Student: The target is a type II toxin-antitoxin system PemK/MazF family toxin from Actinomycetota.

Target sequence: MVGDERTANSRLAERGGWRLVARGEIWWSDDEVLGRRPVLVLSRDAVLPALQRPLVAPLTTRIRDLPTEVVVDVDDGLPQPCVVSLDNVQPLSIALLVERITALSPERMAAVCRALGVATSC

Starting antibody Fv, numbered sequentially along each chain: VH: QVQLVQSGAEVKKPGSSVKVSCKASGYDSDVNWIHWVRQAPGQGLEWMGEIYISYGYADYNQRFKGRVTITADESTSTAYMELSSLRSEDTAVYYCARMYDDRVERSDIWGQGTLVTVSS VL: DIVMTQTPLSLSVTPGQPASISCRSSQSLVDSFGITHLHWYLQKPGQSPQLLIYEASNRASGVPDRFSGSGSGTDFTLKISRVEAEDVGVYYCMQDFSSSPTFGQGTKLEIK

The two are predicted to dock like this:
């Protein structure tokens, strides 16, 4: 718990899910299906406070060099090179986003958008 | 229910080639990665390669590099594995599979296997 | 290639008794996210392989809870708490940590 103040009421408010999830952030997910693995938040910031199931893309260390993969690495705040997979975009319950890892730069998010355009033929 | 249906058994001479097909069928025939795994009689499993059908991207086990070609026809949801310069030790059952992938929520699905016998 | 070594290669078990199969990899299968790229398969007689356990310890859909997987790094174990007749077959561990997946030699489980 980062920035935690020590009053019981303050800690309850933070544990009550006040952490604001933002587009371009990579979070640990705790999903029964995906397991415990990183996901990139794709839904736009304007709707995230109201969305129960934002769109996310999973990360994997198995790099296959597809045009729908975006390499991210230690310069992005990750422990090793891996990829965001835009062919596997899916909704995920916001309650399952348990810990923030990093936030991608605007330049990296532009690459993500280009790869998503390939994945959707846009 | 998604199924992977493979072509029938084949008998081949040494030095020739074989091409095994693997067709995905059912409600959800969208198959991302198809793997090829072989099993010699009485032996274990050996991974040969994989293909992403939508883009035709194939990766190979280096032990088969130069002899195996994996292709796909997206319009029929069919993957193909061709093994050239056949030897007697290539006698095996060849499986196609949609194996577990850490990016998707799916159980694996395996084809029924195709026996390829290489003999003179 | 990552070498996967299984022991024992053959196992004969009285119905209702536990069974344990070990798998050792030539290098760690844990990635930097802490995810373990080790899976267990069962090939029943005359059938194609089927996934039992993914990522060392998670049961695949439809797999009975008498099957459990454990281990970390390079040493992994598949346990069957009470062997039943339908559990007969060959068990394989498999890694997909590297770009070239490899299987263990297999462990044949038979009923006494």
């Amino acid at each position: 718990m980062v920035g935690d103040e020590r009053t019981a009421n303050s800690r309850l408010a933070e544990r009550g899910g006040w952490r604001l999830v933002a587009r371009g952030e990579i979070w640990w997910s705790d999903d029964e299906v995906l397991g415990r693995r990183p996901v990139l938040v794709l839904s736009r910031d304007a709707v995230l406070p109201a969305l129960q199931r934002p769109l996310v893309a999973p990360l994997t260390t198995r790099i296959r060099d597809l045009p729908t993969e975006v390499v991210v690495d230690v310069d992005d705040g990750l422990p090793q090179p891996c990829v965001v997979s835009l062919d596997n975009v899916q909704p995920l319950s916001i309650a399952l986003l348990v810990e923030r890892i990093t936030a991608l730069s605007p330049e990296r998010m532009a690459a993500v958008c280009r790869a998503l355009g390939v994945a959707t033929s846009c | 229910q998604v199924q992977l249906v493979q072509s029938g058994a084949e008998v081949k001479k040494p030095g020739s080639s074989v091409k095994v097909s693997c067709k995905a069928s059912g409600y959800d025939s969208d198959v991302n990665w198809i793997h090829w795994v072989r099993q010699a009689p009485g032996q274990g499993l050996e991974w040969m390669g994989e293909i992403y059908i939508s883009y035709g991207y194939a990766d190979y086990n280096q032990r088969f590099k130069g002899r195996v070609t994996i292709t796909a026809d997206e319009s029929t949801s069919t993957a193909y594995m061709e093994l050239s310069s056949l030897r007697s030790e290539d006698t095996a059952v060849y499986y196609c599979a949609r194996m577990y992938d850490d990016r998707v929520e799916r159980s694996d699905i395996w084809g029924q296997g195709t026996l390829v016998t290489v003999s003179s | 290639d990552i070498v996967m070594t299984q022991t024992p290669l053959s196992l004969s078990v009285t119905p209702g008794q536990p069974a344990s199969i070990s798998c050792r990899s030539s290098q760690s299968l844990v990635d930097s996210f802490g995810i373990t790229h080790l899976h267990w398969y069962l090939q029943k007689p005359g059938q194609s392989p089927q996934l039992l356990i993914y990522e060392a310890s998670n049961r695949a859909s439809g797999v009975p809870d008498r099957f459990s997987g454990s281990g970390s790094g390079t040493d992994f174990t598949l346990k069957i708490s009470r062997v039943e007749a339908e559990d007969v077959g060959v068990y394989y561990c498999m890694q997909d940590f590297s770009s070239s997946p490899t299987f263990g030699q297999g462990t044949k489980l038979e009923i006494k």

Tutor: All the structures and binding effects here come from computation, not from measurement.

Student: Round 1 makes VH Y55F, D102T and R103K. Tyr55 hydrogen-bonds to the target's Asp87, Asp102 engages its Arg37 and Thr60, and Arg103 lies against its Pro58 and Thr60, pairing with Glu69 near the like-charged Arg64. What happens?

Tutor: Together they are predicted to be harmless, and the start remains our reference, the best design so far. Phe55 contacts the target's Pro67, Thr68 and Val118, Thr102 hydrogen-bonds to its Arg37, and Lys103 reaches its Ser85. These mutations give up salt bridges to Arg37 and Glu69, so new packing may offset lost charge pairing.

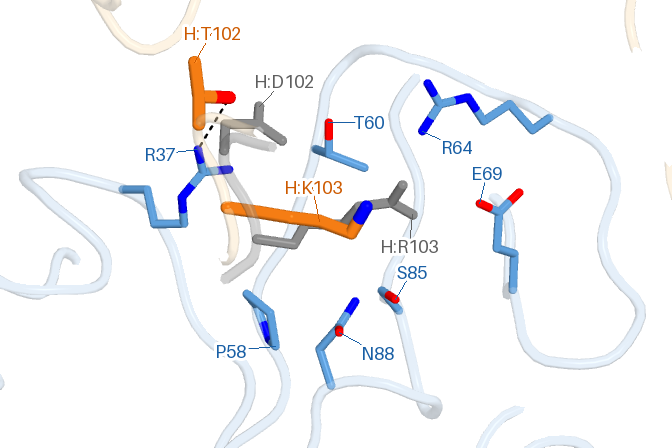
VH R103K and D102T near target Arg37, Thr60 and Glu69, with old side chains gray, new ones orange and target residues blue. Here and below, any dashes link polar atoms that lie close in one sampled model; the discussion ignores those that don't recur across predictions.

Student: Round 2 combines VH R103T with VL S32R and F33A. In CDR-L1, Ser32 touches target Pro79 and hydrogen-bonds to Gln80, while Phe33 nestles among target Trp28, Pro38, Leu59, Thr61, Leu78, Pro79 and Cys82.

Tutor: This variant ranks far lower and cannot be placed reliably on the target. Alanine would leave that largely hydrophobic pocket empty, though any of the three mutations could contribute.

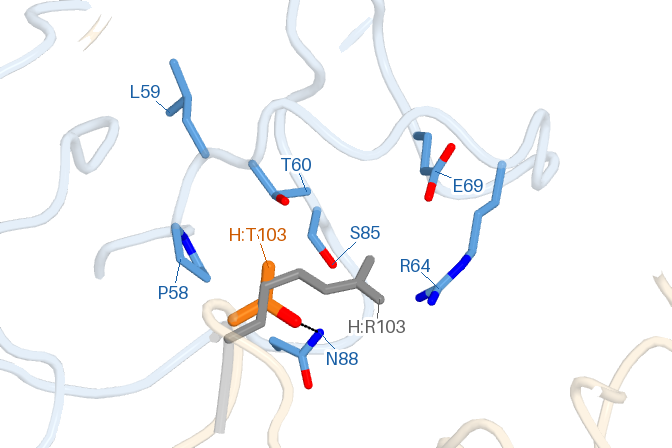
VH R103T with target Pro58, Thr60, Arg64 and Glu69.

Student: What about VL F33T and H37Q in round 3? Phe33 fills that pocket, and His37 only grazes target Thr61.

Tutor: Predicted affinity falls sharply, with no dependable binding arrangement. Threonine is probably too small and polar to replace the ring, but its effect cannot be separated from that of H37Q.

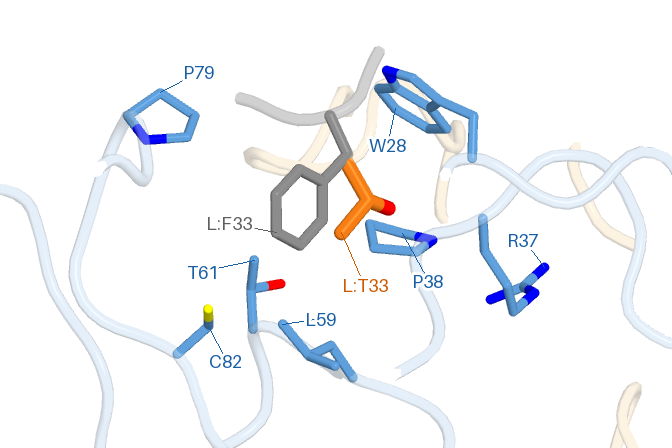
VL F33T, overlaid on the reference pose, among target Trp28, Pro38, Leu59 and Cys82.

Student: Round 4 makes VH W33E and R103L with VL S32R. Trp33, in CDR-H1, rests on target Arg64 and Leu66; Arg103 and Ser32 sit by target Pro58 and Pro79, respectively.

Tutor: The combination is predicted to bind far more weakly. Its position on the target is too uncertain for contacts to show which mutation is responsible.

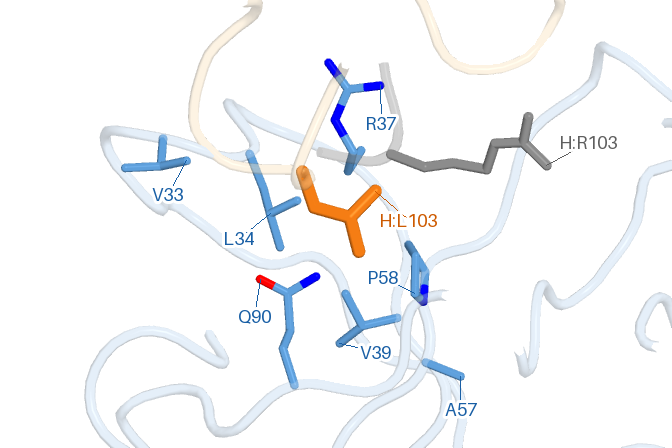
VH R103L, overlaid on the reference pose, near target Leu34, Arg37, Pro58 and Gln90.

Student: Round 5 pairs VH D102Q with VL I35D. Asp102 forms a salt bridge with target Arg37, and Ile35 leans against the same arginine.

Tutor: These are expected to hurt badly, and no trustworthy complex emerges. Perhaps an acid at VL 35 cannot replace both the CDR-H3 charge and isoleucine's nonpolar contact.

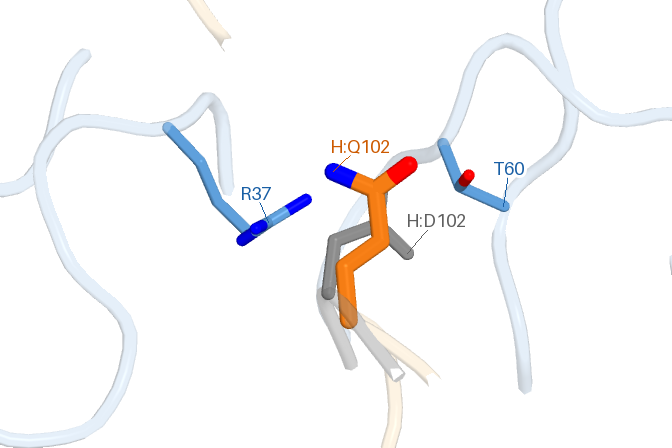
VH D102Q with target Arg37 and Thr60.

Student: Round 6 makes just VH W33E and R103L, replacing the tryptophan on target Arg64 and Leu66 and the arginine paired with target Glu69.

Tutor: This pair is predicted to bind more tightly and becomes the reference. Glu33 forms a salt bridge with target Arg64, and Leu103 fits against target Arg37, Pro58, Thr60 and Asn88. Adding an acid and removing a positive charge near Arg64 plausibly outweighs the polar contacts lost elsewhere. Round 4 differs only by VL S32R, so that arginine is predicted to be very harmful in this background.

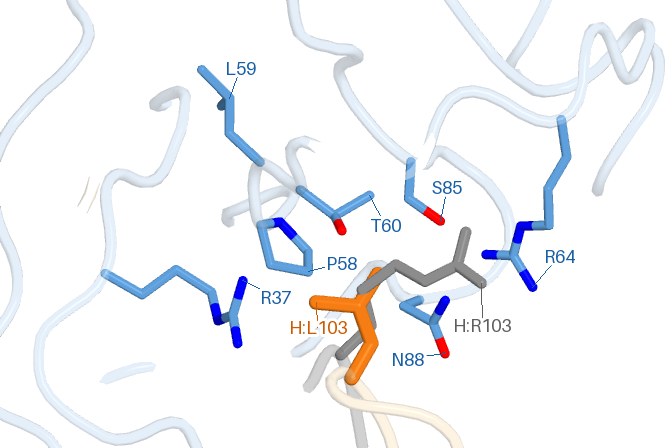
VH R103L among target Arg37, Pro58, Thr60 and Asn88.

Student: From there, round 7 makes VH D101S and VL S32N. Asp101 pairs with target Arg62 and Arg64, while Ser32 touches target Pro79 and Gln80.

Tutor: Predicted affinity drops steeply. Asn32 keeps those neighbors and adds hydrogen bonds, but Ser101 has no lasting contact with the target. The lost salt bridges seem the likelier cause.

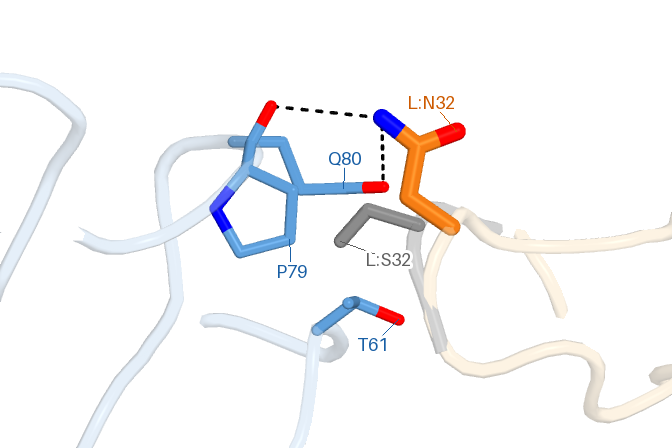
VL S32N beside target Thr61, Pro79 and Gln80.

Student: Round 8 changes CDR-H2 with VH Y52I and Y55N. Tyr52 contacts target Arg64 and Leu66. Tyr55 covers target Leu66, Pro67 and Thr68, and hydrogen-bonds to Thr68 and Asp87.

Tutor: It ranks much lower than the reference. Ile52 retains only Leu66, which Asn55 scarcely reaches. This target loop seems to favor broad aromatic surfaces that the smaller side chains cannot supply.

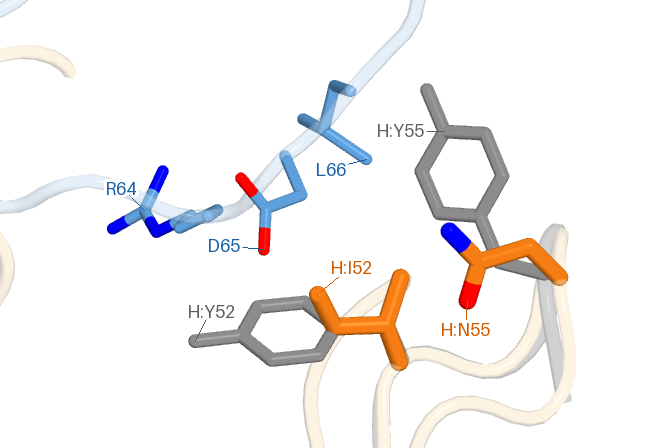
VH Y55N and Y52I near target Arg64, Asp65 and Leu66, with the old binder overlaid on the new pose.

Student: How do VH D101W and VL D31T fare in round 9? Asp101 pairs with target Arg62 and Arg64, and Asp31 hydrogen-bonds to target Thr61.

Tutor: They are predicted to be very harmful, leaving the binding geometry unresolved. A bulky, neutral tryptophan probably suits those arginines poorly, although D31T may share the blame.

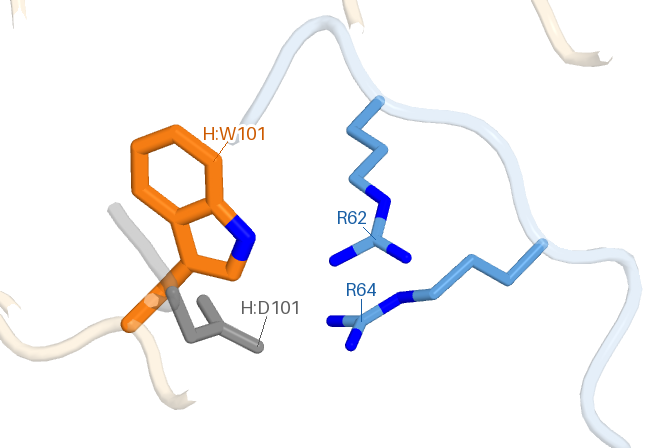
VH D101W, overlaid on the reference pose, with target Arg62 and Arg64.

Student: Round 10 brings VH Y52R with VL S32D and F33Y. Tyr52 lies on target Arg64 and Leu66, Ser32 on target Pro79 and Gln80, and Phe33 in the target's Trp28 pocket.

Tutor: The variant is predicted to bind more weakly. Arg52 hydrogen-bonds to the backbone of target Arg64, Asp32 stays by Pro79 and Gln80, and Tyr33 occupies the pocket while bonding to Gln80's backbone. However, the ring loses target Leu59, and VL Asp31 loses target Thr61. Accommodating the hydroxyl or the new acid may shift CDR-L1.

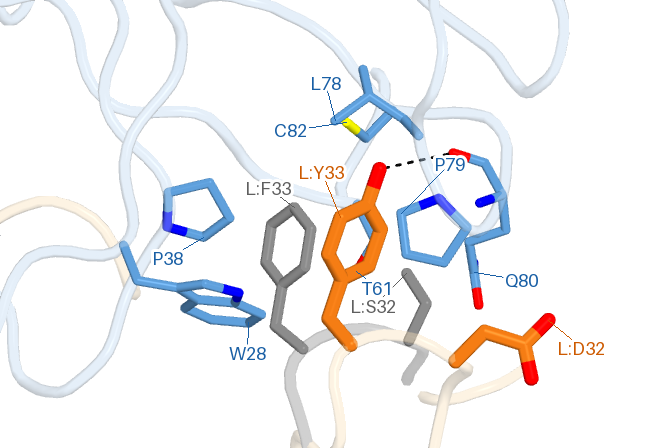
VL F33Y and S32D among target Trp28, Thr61, Pro79 and Gln80.

Student: Round 11 makes VL D31T and I35V. Asp31 hydrogen-bonds to target Thr61, whereas Ile35 now only brushes target Arg36 and Arg37.

Tutor: Predicted affinity falls a long way. Thr31 still touches Thr61 but without the hydrogen bond, and Val35 makes no consistent contact. That bond may matter, though these small contact changes do not fully explain so large a drop.

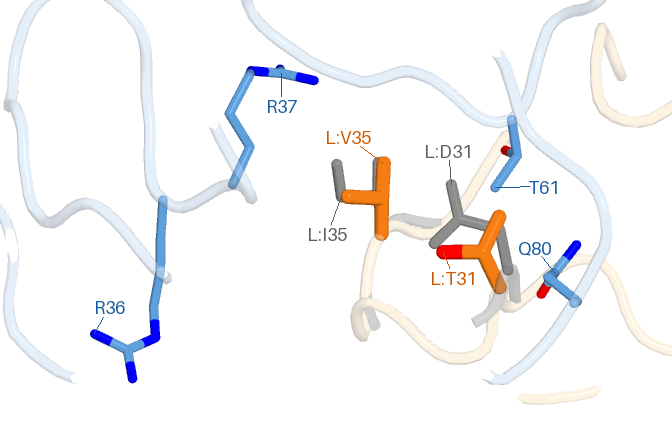
VL D31T and I35V with target Arg36, Arg37, Thr61 and Gln80.

Student: Round 12 combines VH E33W, a return to tryptophan, with VL S32M. Glu33 pairs with target Arg64, and Ser32 touches target Pro79 and Gln80.

Tutor: Predicted affinity rises, and both mutations join VH Leu103 in the new reference. Trp33 again covers target Arg64 and Leu66, and VH Glu50 regains its salt bridge to Arg64. Met32 extends across target Thr61, Pro79, Gln80 and Cys82. Its flexible, nonpolar chain may fill out the pocket's rim, but neither mutation is tested alone.

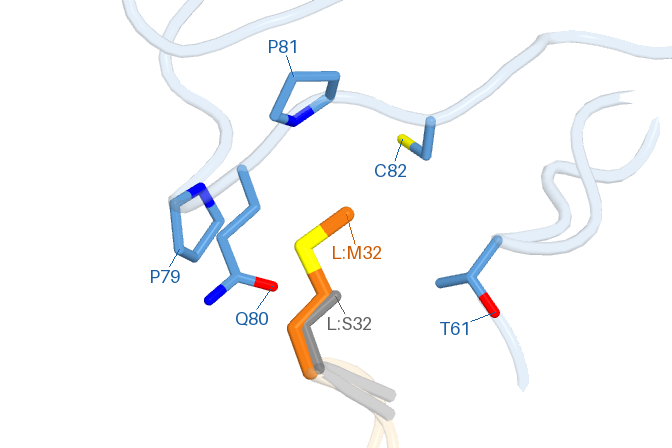
VL S32M against target Thr61, Pro79, Gln80 and Cys82.

Student: Round 13 tries VH L103H and VL M32Y. Leu103 contacts target Arg37, Pro58, Thr60 and Asn88, and Met32 lines that rim.

Tutor: This one ranks lower. His103 loses target Arg37, as does the salt bridge from VH Asp102, while Tyr32 touches only target Pro79 and Gln80. A rigid ring may follow the rim less closely than methionine, though either mutation could carry the cost.

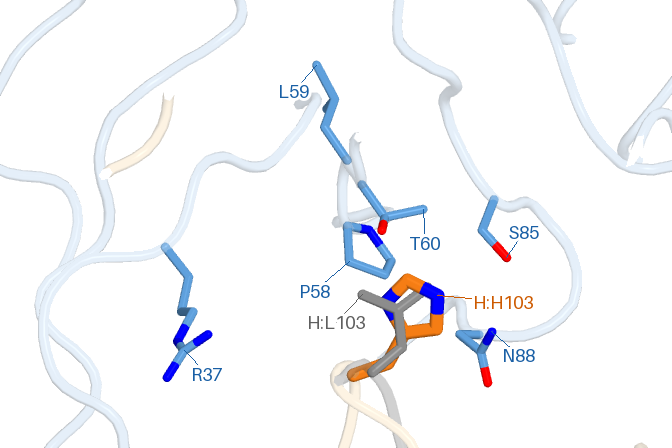
VH L103H near target Arg37, Pro58, Thr60 and Asn88.

Student: Round 14 makes VH Y55F, Y57K and L103K. Tyr55 touches target Thr68 and hydrogen-bonds to Asp87, Tyr57 rests on target Leu66, and Leu103 has the contacts just described.

Tutor: The trio is expected to help and is carried forward as the reference. Phe55 meets target Pro67, Thr68 and Val118. Lys57 keeps Leu66 and hydrogen-bonds to the backbone of target Arg64. Lys103 lies along target Pro58, Thr60, Ser85 and Asn88, despite Arg64's nearby positive charge. Phe55 and Lys103 also appear in the neutral round 1, which hints at a role for Lys57, but other differences prevent crediting it.

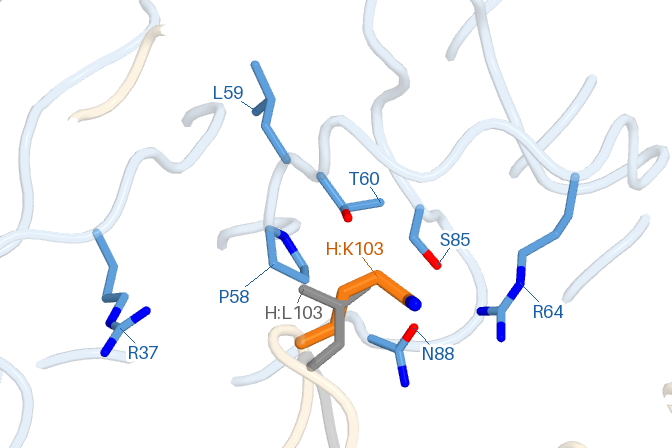
VH L103K among target Pro58, Thr60, Arg64, Ser85 and Asn88.

Student: Round 15 combines VH W33Y and D102G with VL F33A. Trp33 covers target Arg64 and Leu66, Asp102 hydrogen-bonds to target Thr60, and Phe33 occupies the pocket.

Tutor: Binding is predicted to be much weaker, with no convincing placement on the target. As in round 2, an emptied pocket is a reasonable suspect, and glycine might also loosen CDR-H3.

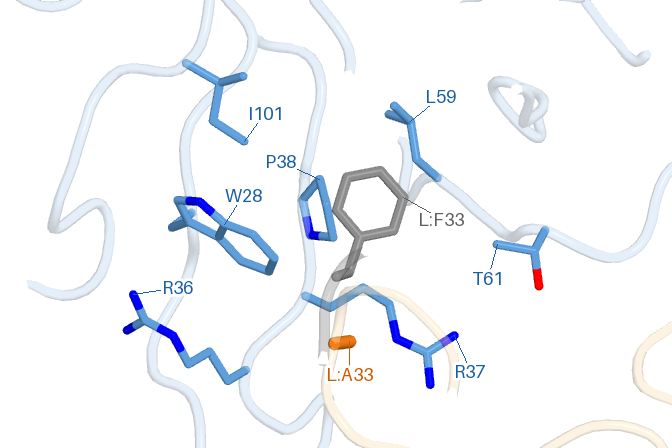
VL F33A with target Trp28, Pro38, Leu59 and Thr61.

Student: What of VH Y52D and E105S in round 16? Tyr52 touches target Leu66 and hydrogen-bonds to Asp87, while Glu105 just skims target Val33 and Leu34.

Tutor: The pair ranks far lower. Asp52 keeps Leu66 but loses the hydrogen bond, and Ser105 has no stable partner. Replacing a ring with a negative charge near target Asp87 is probably unfavorable.

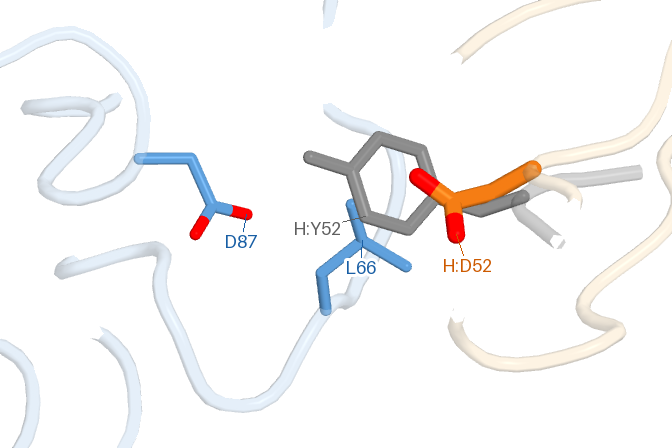
VH Y52D beside target Leu66 and Asp87.

Student: Round 17 makes VH D102G and VL F33M. Asp102 bonds to target Thr60, and Phe33 sits among target Trp28, Pro38, Leu59 and their neighbors.

Tutor: They are expected to hurt greatly, and the modelled complex is unreliable. Hydrophobicity without a flat ring may not satisfy the pocket, but D102G could also explain the loss.

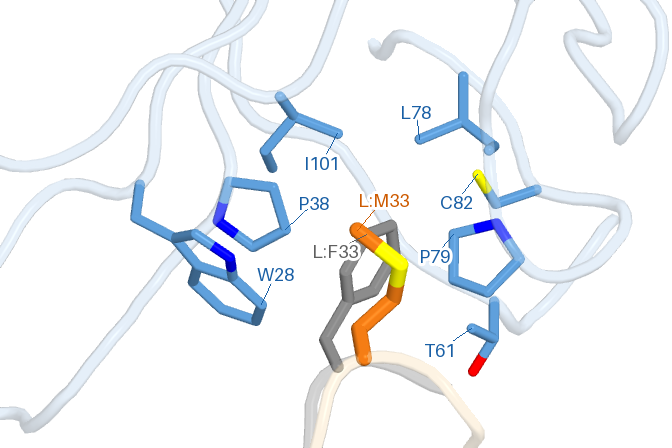
VL F33M with target Trp28, Pro38, Leu78 and Cys82.

Student: Which design ranks highest overall?

Tutor: The round 14 design, which is predicted to bind far more tightly than the start. It differs by VH Y55F, Y57K and R103K and VL S32M.

Its sequence: VH: QVQLVQSGAEVKKPGSSVKVSCKASGYDSDVNWIHWVRQAPGQGLEWMGEIYISFGKADYNQRFKGRVTITADESTSTAYMELSSLRSEDTAVYYCARMYDDKVERSDIWGQGTLVTVSS VL: DIVMTQTPLSLSVTPGQPASISCRSSQSLVDMFGITHLHWYLQKPGQSPQLLIYEASNRASGVPDRFSGSGSGTDFTLKISRVEAEDVGVYYCMQDFSSSPTFGQGTKLEIK

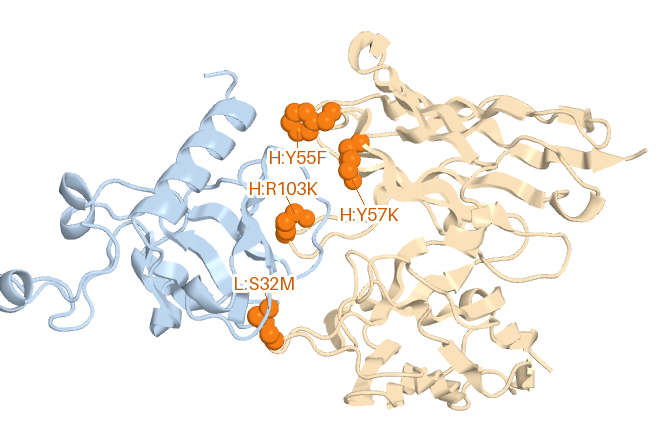
The whole final complex, with the target pale blue, the binder pale orange and side chains that differ from the start as orange spheres.

Student: So what does this target want from a binder?

Tutor: In VL, the predictions favor Phe33 in the hydrophobic pocket around target Trp28, a flexible nonpolar residue such as Met32 on its rim, and Asp31 hydrogen-bonding to target Thr61.

In VH, they favor the acids Glu50 and Asp101 facing target Arg64, and Asp102 beside target Thr60. Aromatic Trp33, Tyr52 and Phe55 cover the target loop from Arg64 to Thr68, with Lys57 reaching its backbone. At VH 103, leucine or lysine supplies an aliphatic chain against target Pro58 and Thr60.

They disfavor arginine at VL 32, small residues at VL 33, losing the acid at VH 101 or VL 31, and removing the rings at VH 52 and 55. Only the first is isolated by a direct comparison; the others are inferred from mutations made together.